Biochemist: The target is the HTH-type transcriptional regulator SinR, from Eubacteriales: MGNYTRYYNIIGENIAYYRKKKHLTQEGLALKANISRVHISHIEAKNVHKAPSLDILFRLCDILDIEPYQLFKEREDM

The starting antibody Fv, numbered sequentially along each chain, is: VH: EVKLDETGGGLVQPGRPMKLSCVASGFEFRKHSMNWVRQSPEKGLEWVAQIGDFDFGGETYYSDSVKGRFTISRDDSKSSVYLQMNNLRAEDMGIYYCTSFDEKNHYWGQGTLVTVSA VL: DVVMTQTPLSLPVSLGDQASISCRSSQSLLNSIGDYRLHWYLQKPGQSPKLLIYKASNRASGVPDRFSGSGSGTDFTLKISRVEAEDLGVYFCSQTVQFPKTFGGGTKLEIK

This is the structural model for those sequences.
């Protein structure tokens, strides 16, 4: 079984980053994405072993007005 | 391959301005943050400023020693980063390197010398 | 600010010796995604620094396997298993876990 936690941490950090740039709370983003705030919280959390679905990730990209590659990009200050 | 080429250094009197330029090639410039790092015998290597890439809003960061006096900027169409240095002090003297760090690669230019002398 | 302390300041060696350089930080260099953001550079005379090791233990492209990095938390080590003439110069560690980015004071590797 592969350990992909590092990549999930990067995705979560980027979702939180772009969400804050749009001045959205986790609840606000959850409402726009038609999922629970708890689900957004889990996506943004550190060291989660369960991947979010691609459909959810693409939906979040549309809402945040970003391309999918931006979810995987490491910031120098991350 | 990857090249960072700094220009604009030289001799400047205290209190005067100077502008450094760095032209990059060999990588996708607009997707990388850029930094200035300086080196002096007294203080060694000292990070000066960073400007983020387009994907992360081009945010700027400065060391406390230069904040308010220096401005970092970039022009992605020219693959260039700049450092506008105002009100130069003796402690700003040194070799200024243009740098770009990604996960696996930390590129440094050859540096440009800034001498601050009355 | 994160203070980076290198020891020794000067390390005289004979060619073929093993060399070990220490870098200690005033606080943990573990970042939010699980990396130790500690890097090692070599600066040869008249040159700019060049990356040897990134994120504590990863060799940069083209760096010989006689260079190895290790450590965690606040305590990091660069080892050279057999020093060659091209290895001489000043070694720097740096951290990029938080602003301002900071560097160690350097360790000069030289022939005794």
């Amino acid at each position: 079984m592969g350990n992909y936690t590092r990549y999930y941490n990067i995705i979560g950090e980027n979702i939180a980053y772009y969400r804050k740039k749009k001045h959205l709370t986790q609840e606000g983003l959850a409402l726009k994405a038609n999922i629970s705030r708890v689900h957004i919280s889990h996506i943004e959390a550190k060291n989660v072993h369960k991947a979010p679905s691609l459909d959810i990730l693409f939906r979040l990209c549309d809402i945040l007005d970003i391309e999918p590659y931006q979810l995987f990009k490491e910031r120098e200050d991350m | 391959e990857v090249k960072l080429d700094e220009t604009g250094g030289g001799l400047v009197q205290p209190g005067r301005p100077m502008k450094l330029s760095c032209v990059a090639s060999g990588f996708e410039f607009r997707k990388h943050s850029m930094n200035w790092v300086r080196q002096s015998p007294e203080k060694g290597l000292e990070w000066v400023a960073q400007i983020g890439d387009f994907d992360f809003g081009g945010e700027t960061y400065y060391s406390d020693s230069v904040k308010g006096r220096f401005t970092i900027s970039r022009d992605d169409s020219k693959s260039s980063v700049y450092l506008q240095m105002n009100n130069l002090r003796a402690e700003d003297m040194g070799i200024y390197y243009c740098t770009s760090f990604d996960e696996k690669n930390h590129y440094w230019g050859q540096g440009t010398l800034v001498t601050v002398s009355a | 600010d994160v203070v980076m302390t290198q020891t020794p300041l000067s390390l005289p060696v004979s060619l073929g010796d093993q060399a070990s350089i220490s870098c200690r930080s005033s606080q943990s260099l573990l970042n939010s995604i699980g990396d130790y953001r500690l890097h090692w550079y070599l600066q040869k005379p008249g040159q700019s620094p060049k990356l040897l090791i990134y994120k504590a233990s990863n060799r940069a492209s083209g760096v010989p396997d006689r260079f190895s990095g290790s450590g965690s938390g606040t305590d990091f080590t660069l080892k050279i298993s057999r020093v060659e003439a091209e290895d001489l110069g000043v070694y720097f560690c740096s951290q990029t876990v938080q602003f301002p980015k900071t560097f160690g004071g350097g360790t000069k590797l030289e022939i005794k």

Structural biologist: All the structures and binding outcomes here are computational predictions, and none has been measured.

Biochemist: What does VH F54K, in CDR-H2, do?

Structural biologist: It is predicted to be neutral. Neither phenylalanine nor lysine makes lasting contact with the target, so the starting design remains the running best.

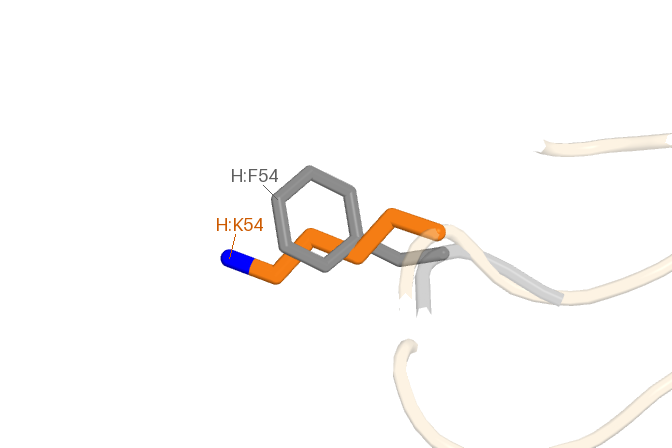
VH F54K, with no target residue near enough to draw; close-ups show old side chains in gray, new ones in orange and target residues in blue. Dashes in these pictures mark polar contacts in a single prediction; some don't hold up in repeat predictions, and the text doesn't count them.

Biochemist: And VH F56W, in the same loop?

Structural biologist: Predicted affinity is about the same, so phenylalanine stays. Both rings lie against target Y17, Y18, K73 and R75. Tryptophan reaches no new partner, and a hydrogen bond from its backbone to Y17 is lost.

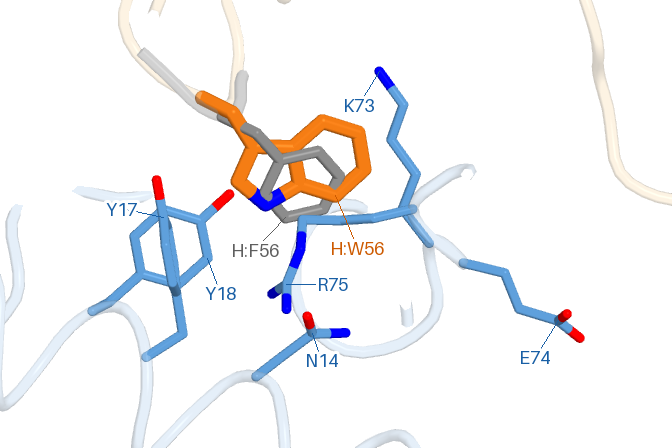
VH F56W with target Y17, Y18, K73 and R75.

Biochemist: What about its neighbor, VH D55Y?

Structural biologist: That is predicted to be strongly deleterious and is rejected. The aspartate nestles among target Y69, Q70 and K73, forming a salt bridge with K73 and hydrogen bonds to Y69 and, through its backbone, Y18. Tyrosine yields no reliable model of the complex. Presumably a bulky, uncharged ring cannot replace a compact acid here.

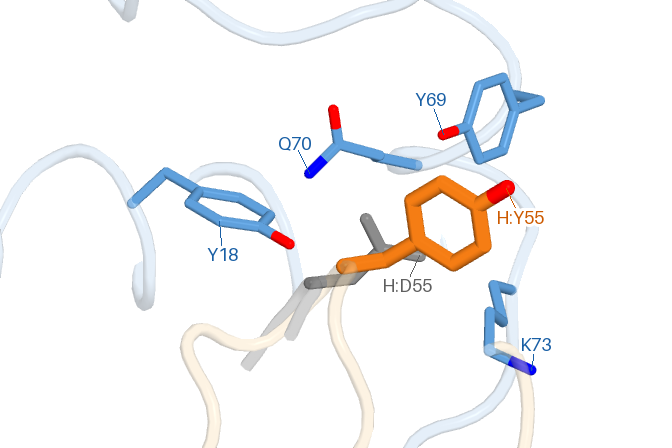
VH D55Y with target Y18, Y69, Q70 and K73.

Biochemist: How does VH G57F, also in CDR-H2, fare?

Structural biologist: It ranks higher and becomes the running best. Glycine only grazes target Y17, whereas phenylalanine rests against Y18 and K21 on that helix. Covering an aromatic ring and a lysine's hydrocarbon stem probably outweighs the losses: VH K31's contact with target Y69, and VH F56's backbone bond to Y17.

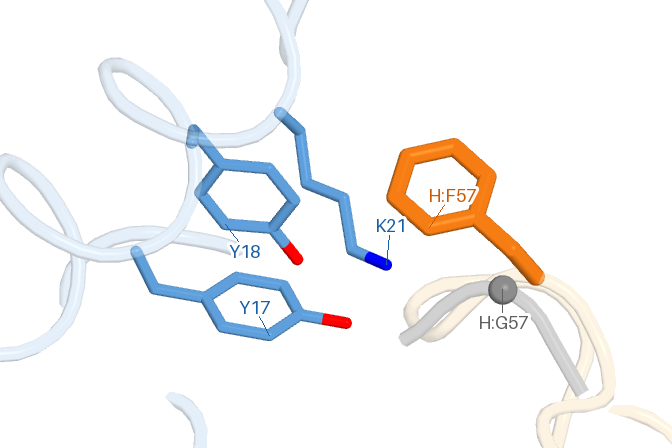
VH G57F with target Y17, Y18 and K21.

Biochemist: What happens with VL K55G, in CDR-L2?

Structural biologist: The calculation is indifferent, and lysine stays. It forms a salt bridge with target E74 but also sits near the positive R6. Glycine loses both interactions, so attraction and repulsion may roughly cancel.

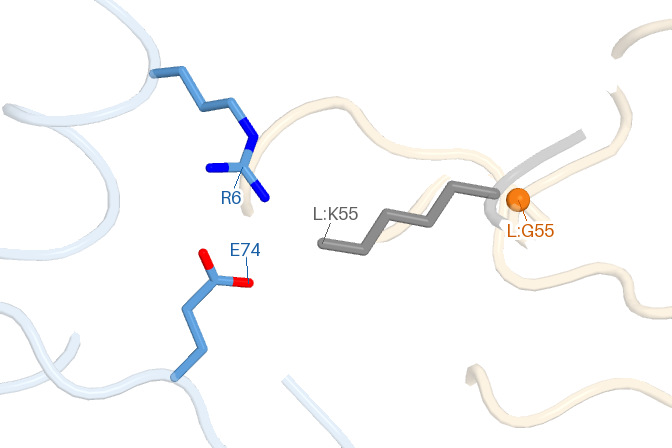
VL K55G with target R6 and E74.

Biochemist: Back in CDR-H2, what about VH G52Q?

Structural biologist: It is expected to help and joins the running best. Glycine has no stable contact, and glutamine just brushes target Y17, R75 and D77. Elsewhere, VH Q50 gains a hydrogen bond to target E76, while VH E103 loses its salt bridge with R6. The benefit may be indirect; these contacts do not clearly explain it.

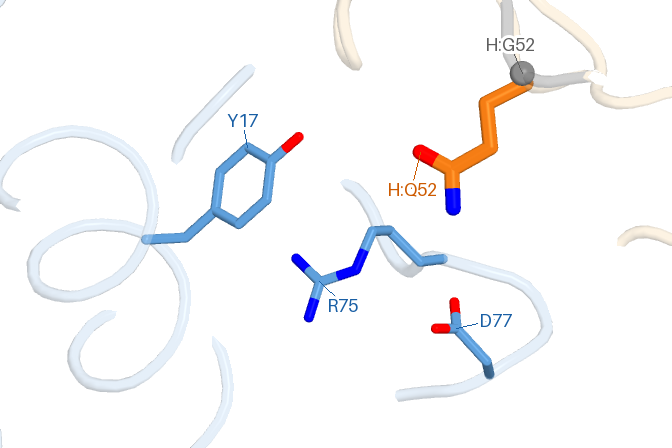
VH G52Q with target Y17, R75 and D77.

Biochemist: And VL Y36Q, in CDR-L1?

Structural biologist: It ranks about level and is not kept. Neither residue engages the target, although neighboring VL R37 loses a salt bridge with target E74.

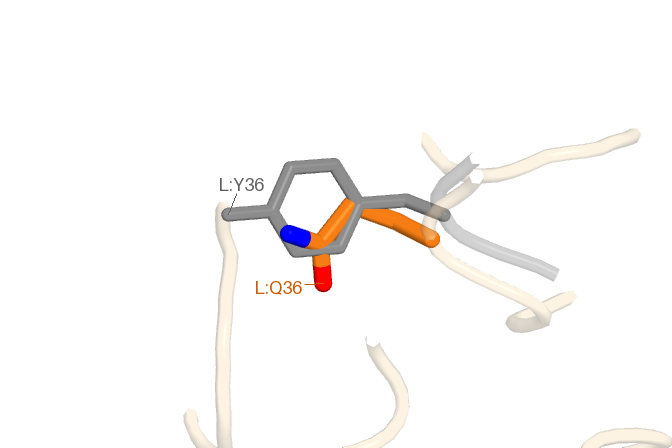
VL Y36Q, with no target residue near enough to draw.

Biochemist: What does VH H32V do in CDR-H1?

Structural biologist: Predicted affinity hardly moves, so the running best stands. Histidine has no lasting interaction with the target to lose, and valine adds none.

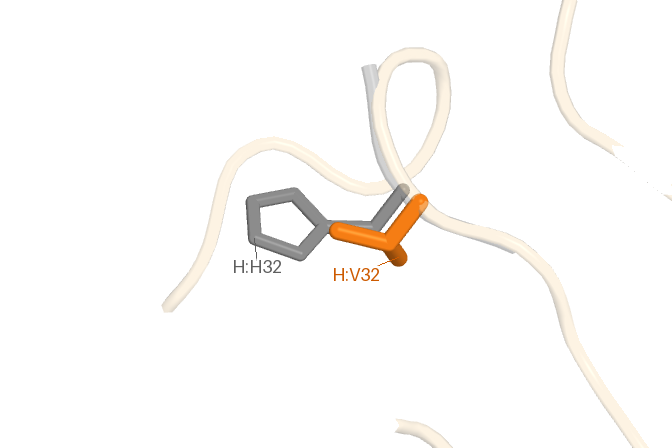
VH H32V, with no target residue near enough to draw.

Biochemist: How about VH H106R, in CDR-H3?

Structural biologist: It is predicted to be neutral and is set aside. Unlike histidine, arginine reaches target E76 and forms a salt bridge. VL T96 also gains contact with E76, but VH S33 loses its hydrogen bond there, so the glutamate may simply be trading partners.

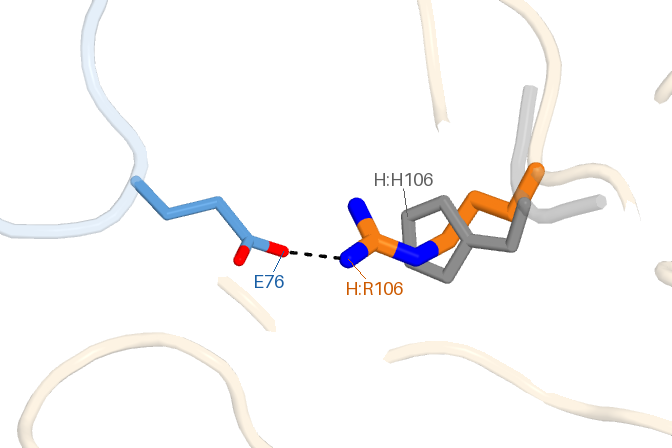
VH H106R with target E76.

Biochemist: And VH F101H, in that same loop?

Structural biologist: It is neither favored nor disfavored, and phenylalanine remains. Both rings touch target E76, and histidine adds a hydrogen bond to it. That bond may only repay the cost of taking a polar ring out of water.

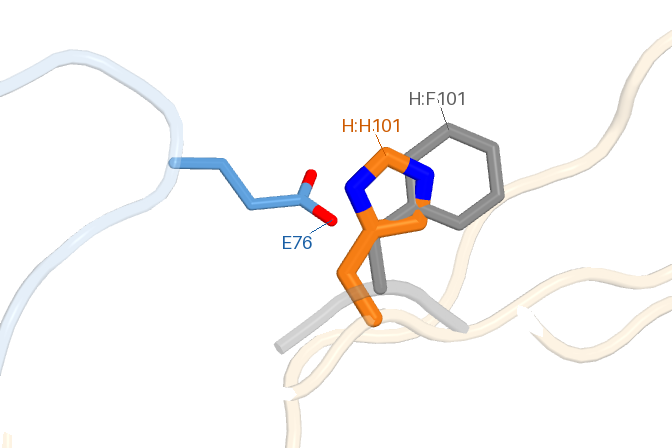
VH F101H with target E76.

Biochemist: What about VH F56V together with VL S32D, D35E and K55Q?

Structural biologist: The combination ranks far lower and is discarded. In the running best, VH F56 covers target Y17, Y18, K73 and R75, VL S32 hydrogen-bonds to E13, and VL D35 and K55 pair with R6 and E74, respectively. The mutant cannot be placed on the target with confidence. Losing the ring or putting an acid beside E13 could each be costly, but no single mutation can be blamed.

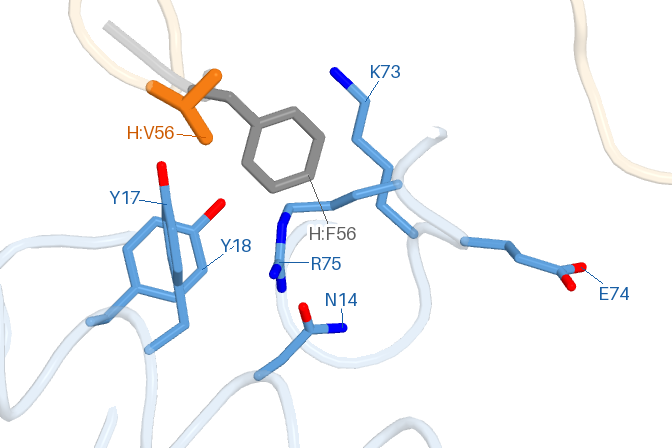
VH F56V with target Y17, Y18, K73 and R75.

Biochemist: What does VL I33V do in CDR-L1?

Structural biologist: It makes little predicted difference and is not adopted. Valine keeps isoleucine's contacts with target N9, I10 and M78, though it no longer reaches E74, and VL R37 loses its bridge to E74. A slightly smaller hydrophobic group seems sufficient.

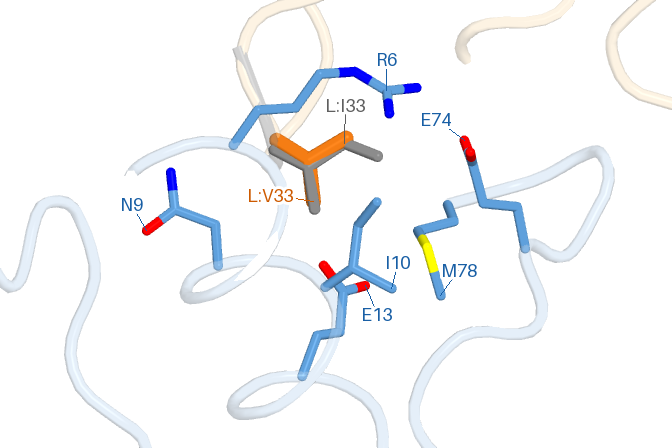
VL I33V with target N9, I10, E74 and M78.

Biochemist: And nearby VL D35P?

Structural biologist: This is expected to hurt, so aspartate stays. It lies against target R6 and forms a salt bridge with it, despite the negative E74 nearby. Proline hardly reaches R6. The lost charge pair is a likely cause, though proline may also constrain the loop.

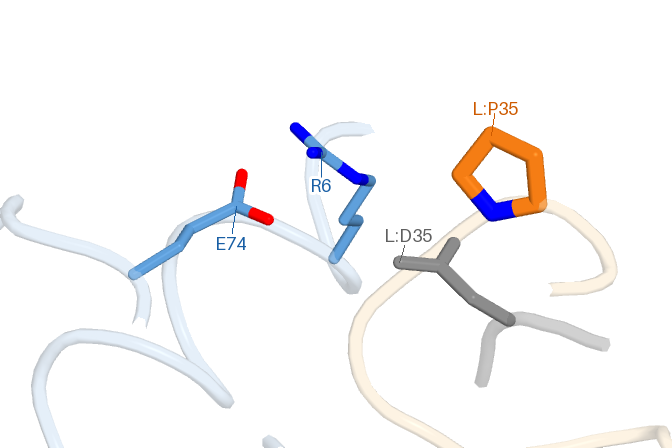
VL D35P with target R6 and E74.

Biochemist: Returning to CDR-H2, how does VH F56R do?

Structural biologist: Predicted affinity is lower, and the mutation is dropped. Arginine hydrogen-bonds to target N14 and still touches Y17 and R75, but it gives up Y18 and K73 and brings positive charge near R75. VH S33 and Q50 also lose their bonds to target E76, with S33 switching to D77. Since tryptophan is tolerated, this site appears to prefer an uncharged aromatic ring.

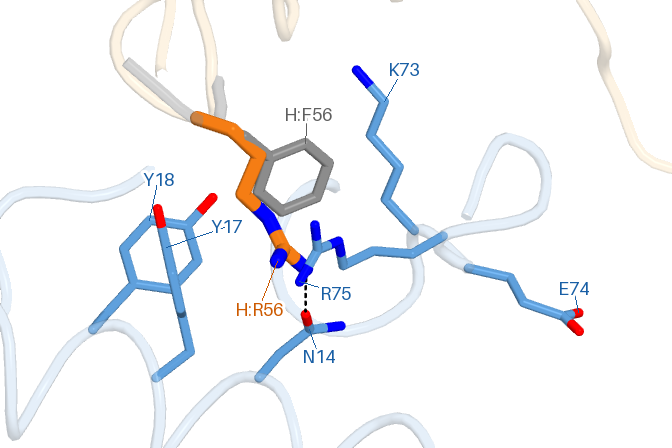
VH F56R with target N14, Y17, Y18, K73 and R75.

Biochemist: What about VH F57D, next door?

Structural biologist: It is strongly disfavored by the calculation, so phenylalanine stays. The ring now spans target Y17, Y18 and K21. Aspartate forms a salt bridge with K21 but abandons both tyrosines, suggesting that covering them matters more than pairing with the lysine.

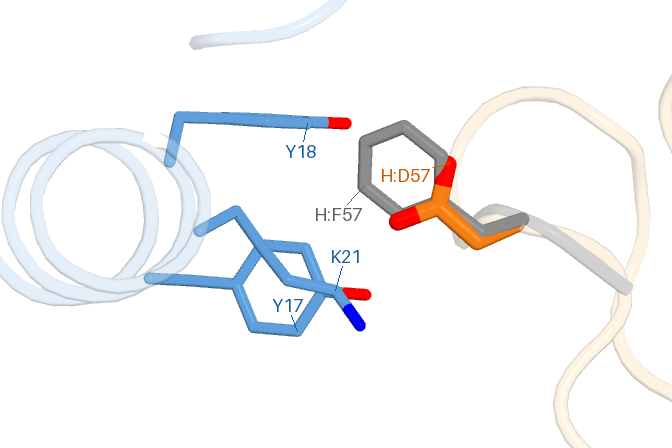
VH F57D with target Y17, Y18 and K21.

Biochemist: What happens when VH H32V, F54K, F101W and H106R are combined?

Structural biologist: The set is predicted to be beneficial, and all four enter the running best. In CDR-H3, W101 stretches along target E74, R75 and E76, where phenylalanine touches only E76, and R106 adds a salt bridge with E76. V32 and K54 remain out of contact, while VL R37 comes near the similarly charged target R6. The broader ring is a plausible contributor, as the other three mutations are individually neutral in earlier trials. But F101W is never tested alone, so the credit belongs to the set.

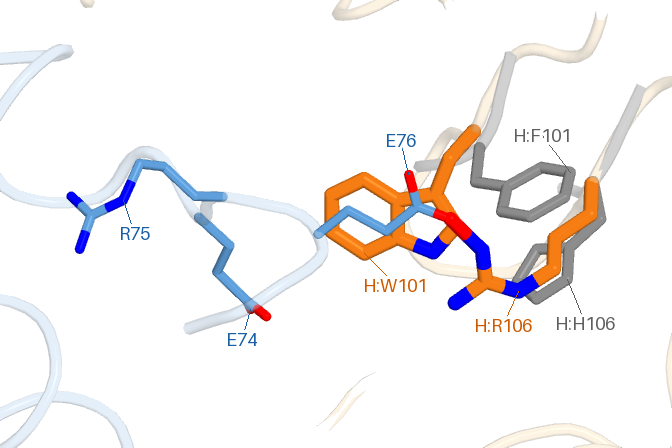
VH F101W and H106R with target E74, R75 and E76.

Biochemist: And VH S33A, in CDR-H1?

Structural biologist: It ranks much the same and is not kept. By now the serine only skims target E76, which has other partners, so alanine's lack of contact seems to cost little.

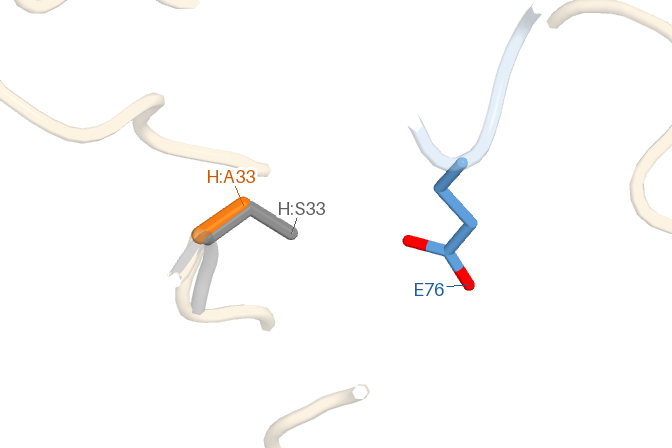
VH S33A with target E76.

Biochemist: How about VH K31A, in the same loop?

Structural biologist: The predicted effect is neutral, and lysine stays. Its hydrogen bond to target K73 comes from the backbone, so alanine makes it too.

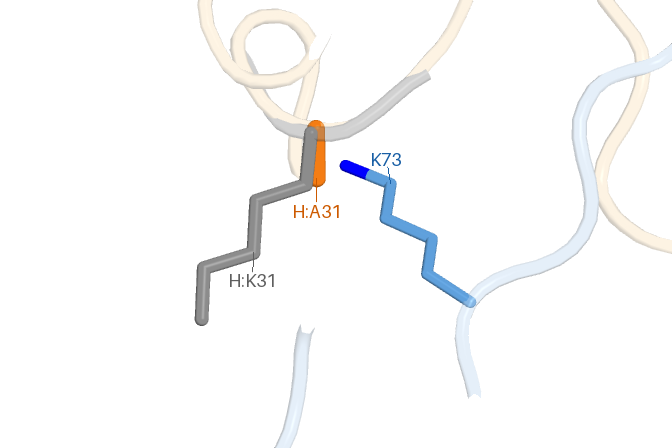
VH K31A with target K73.

Biochemist: Which design is best overall?

Structural biologist: The one carrying VH H32V, G52Q, F54K, G57F, F101W and H106R, with VL unchanged. It ranks far higher than the start, and its interface is predicted with confidence: VH: EVKLDETGGGLVQPGRPMKLSCVASGFEFRKVSMNWVRQSPEKGLEWVAQIQDKDFFGETYYSDSVKGRFTISRDDSKSSVYLQMNNLRAEDMGIYYCTSWDEKNRYWGQGTLVTVSA VL: DVVMTQTPLSLPVSLGDQASISCRSSQSLLNSIGDYRLHWYLQKPGQSPKLLIYKASNRASGVPDRFSGSGSGTDFTLKISRVEAEDLGVYFCSQTVQFPKTFGGGTKLEIK

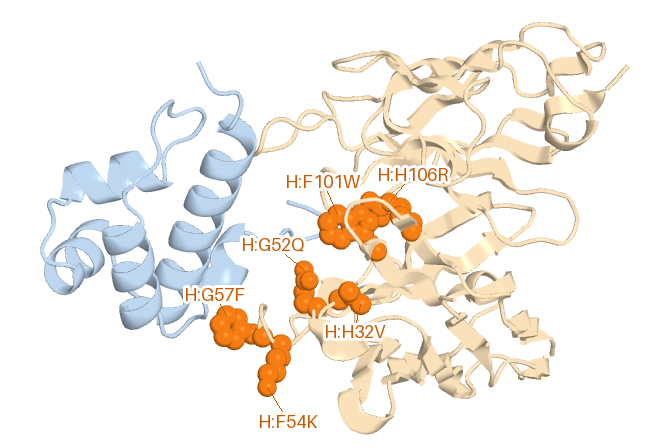
The final complex, with the target in pale blue, the binder in pale orange and side chains that differ from the start as orange spheres.

Biochemist: So what does this target want from a binder?

Structural biologist: The predictions favor aromatic rings at VH 56 and 57, over the target's Y17 and Y18, flanked by acids: VH D53 and D55 for target K73, and VH E59 for K21. Glutamine is preferred to glycine at VH 52.

In the target's terminal loop, E76 is met by hydrogen-bond donors at VH N35 and Q50 and positive charges at VH R106 and VL K101, with VH W101 alongside. The tryptophan and arginine are favored as part of a combination. VL contributes a small hydrophobic side chain at 33 for target I10 and M78, and an aspartate at 35 for R6.

The calculations argue against tyrosine at VH 55, arginine at VH 56, aspartate at VH 57 and proline at VL 35. Above all, they disfavor trading the aromatic contacts with the target's tyrosines for a new hydrogen bond or salt bridge.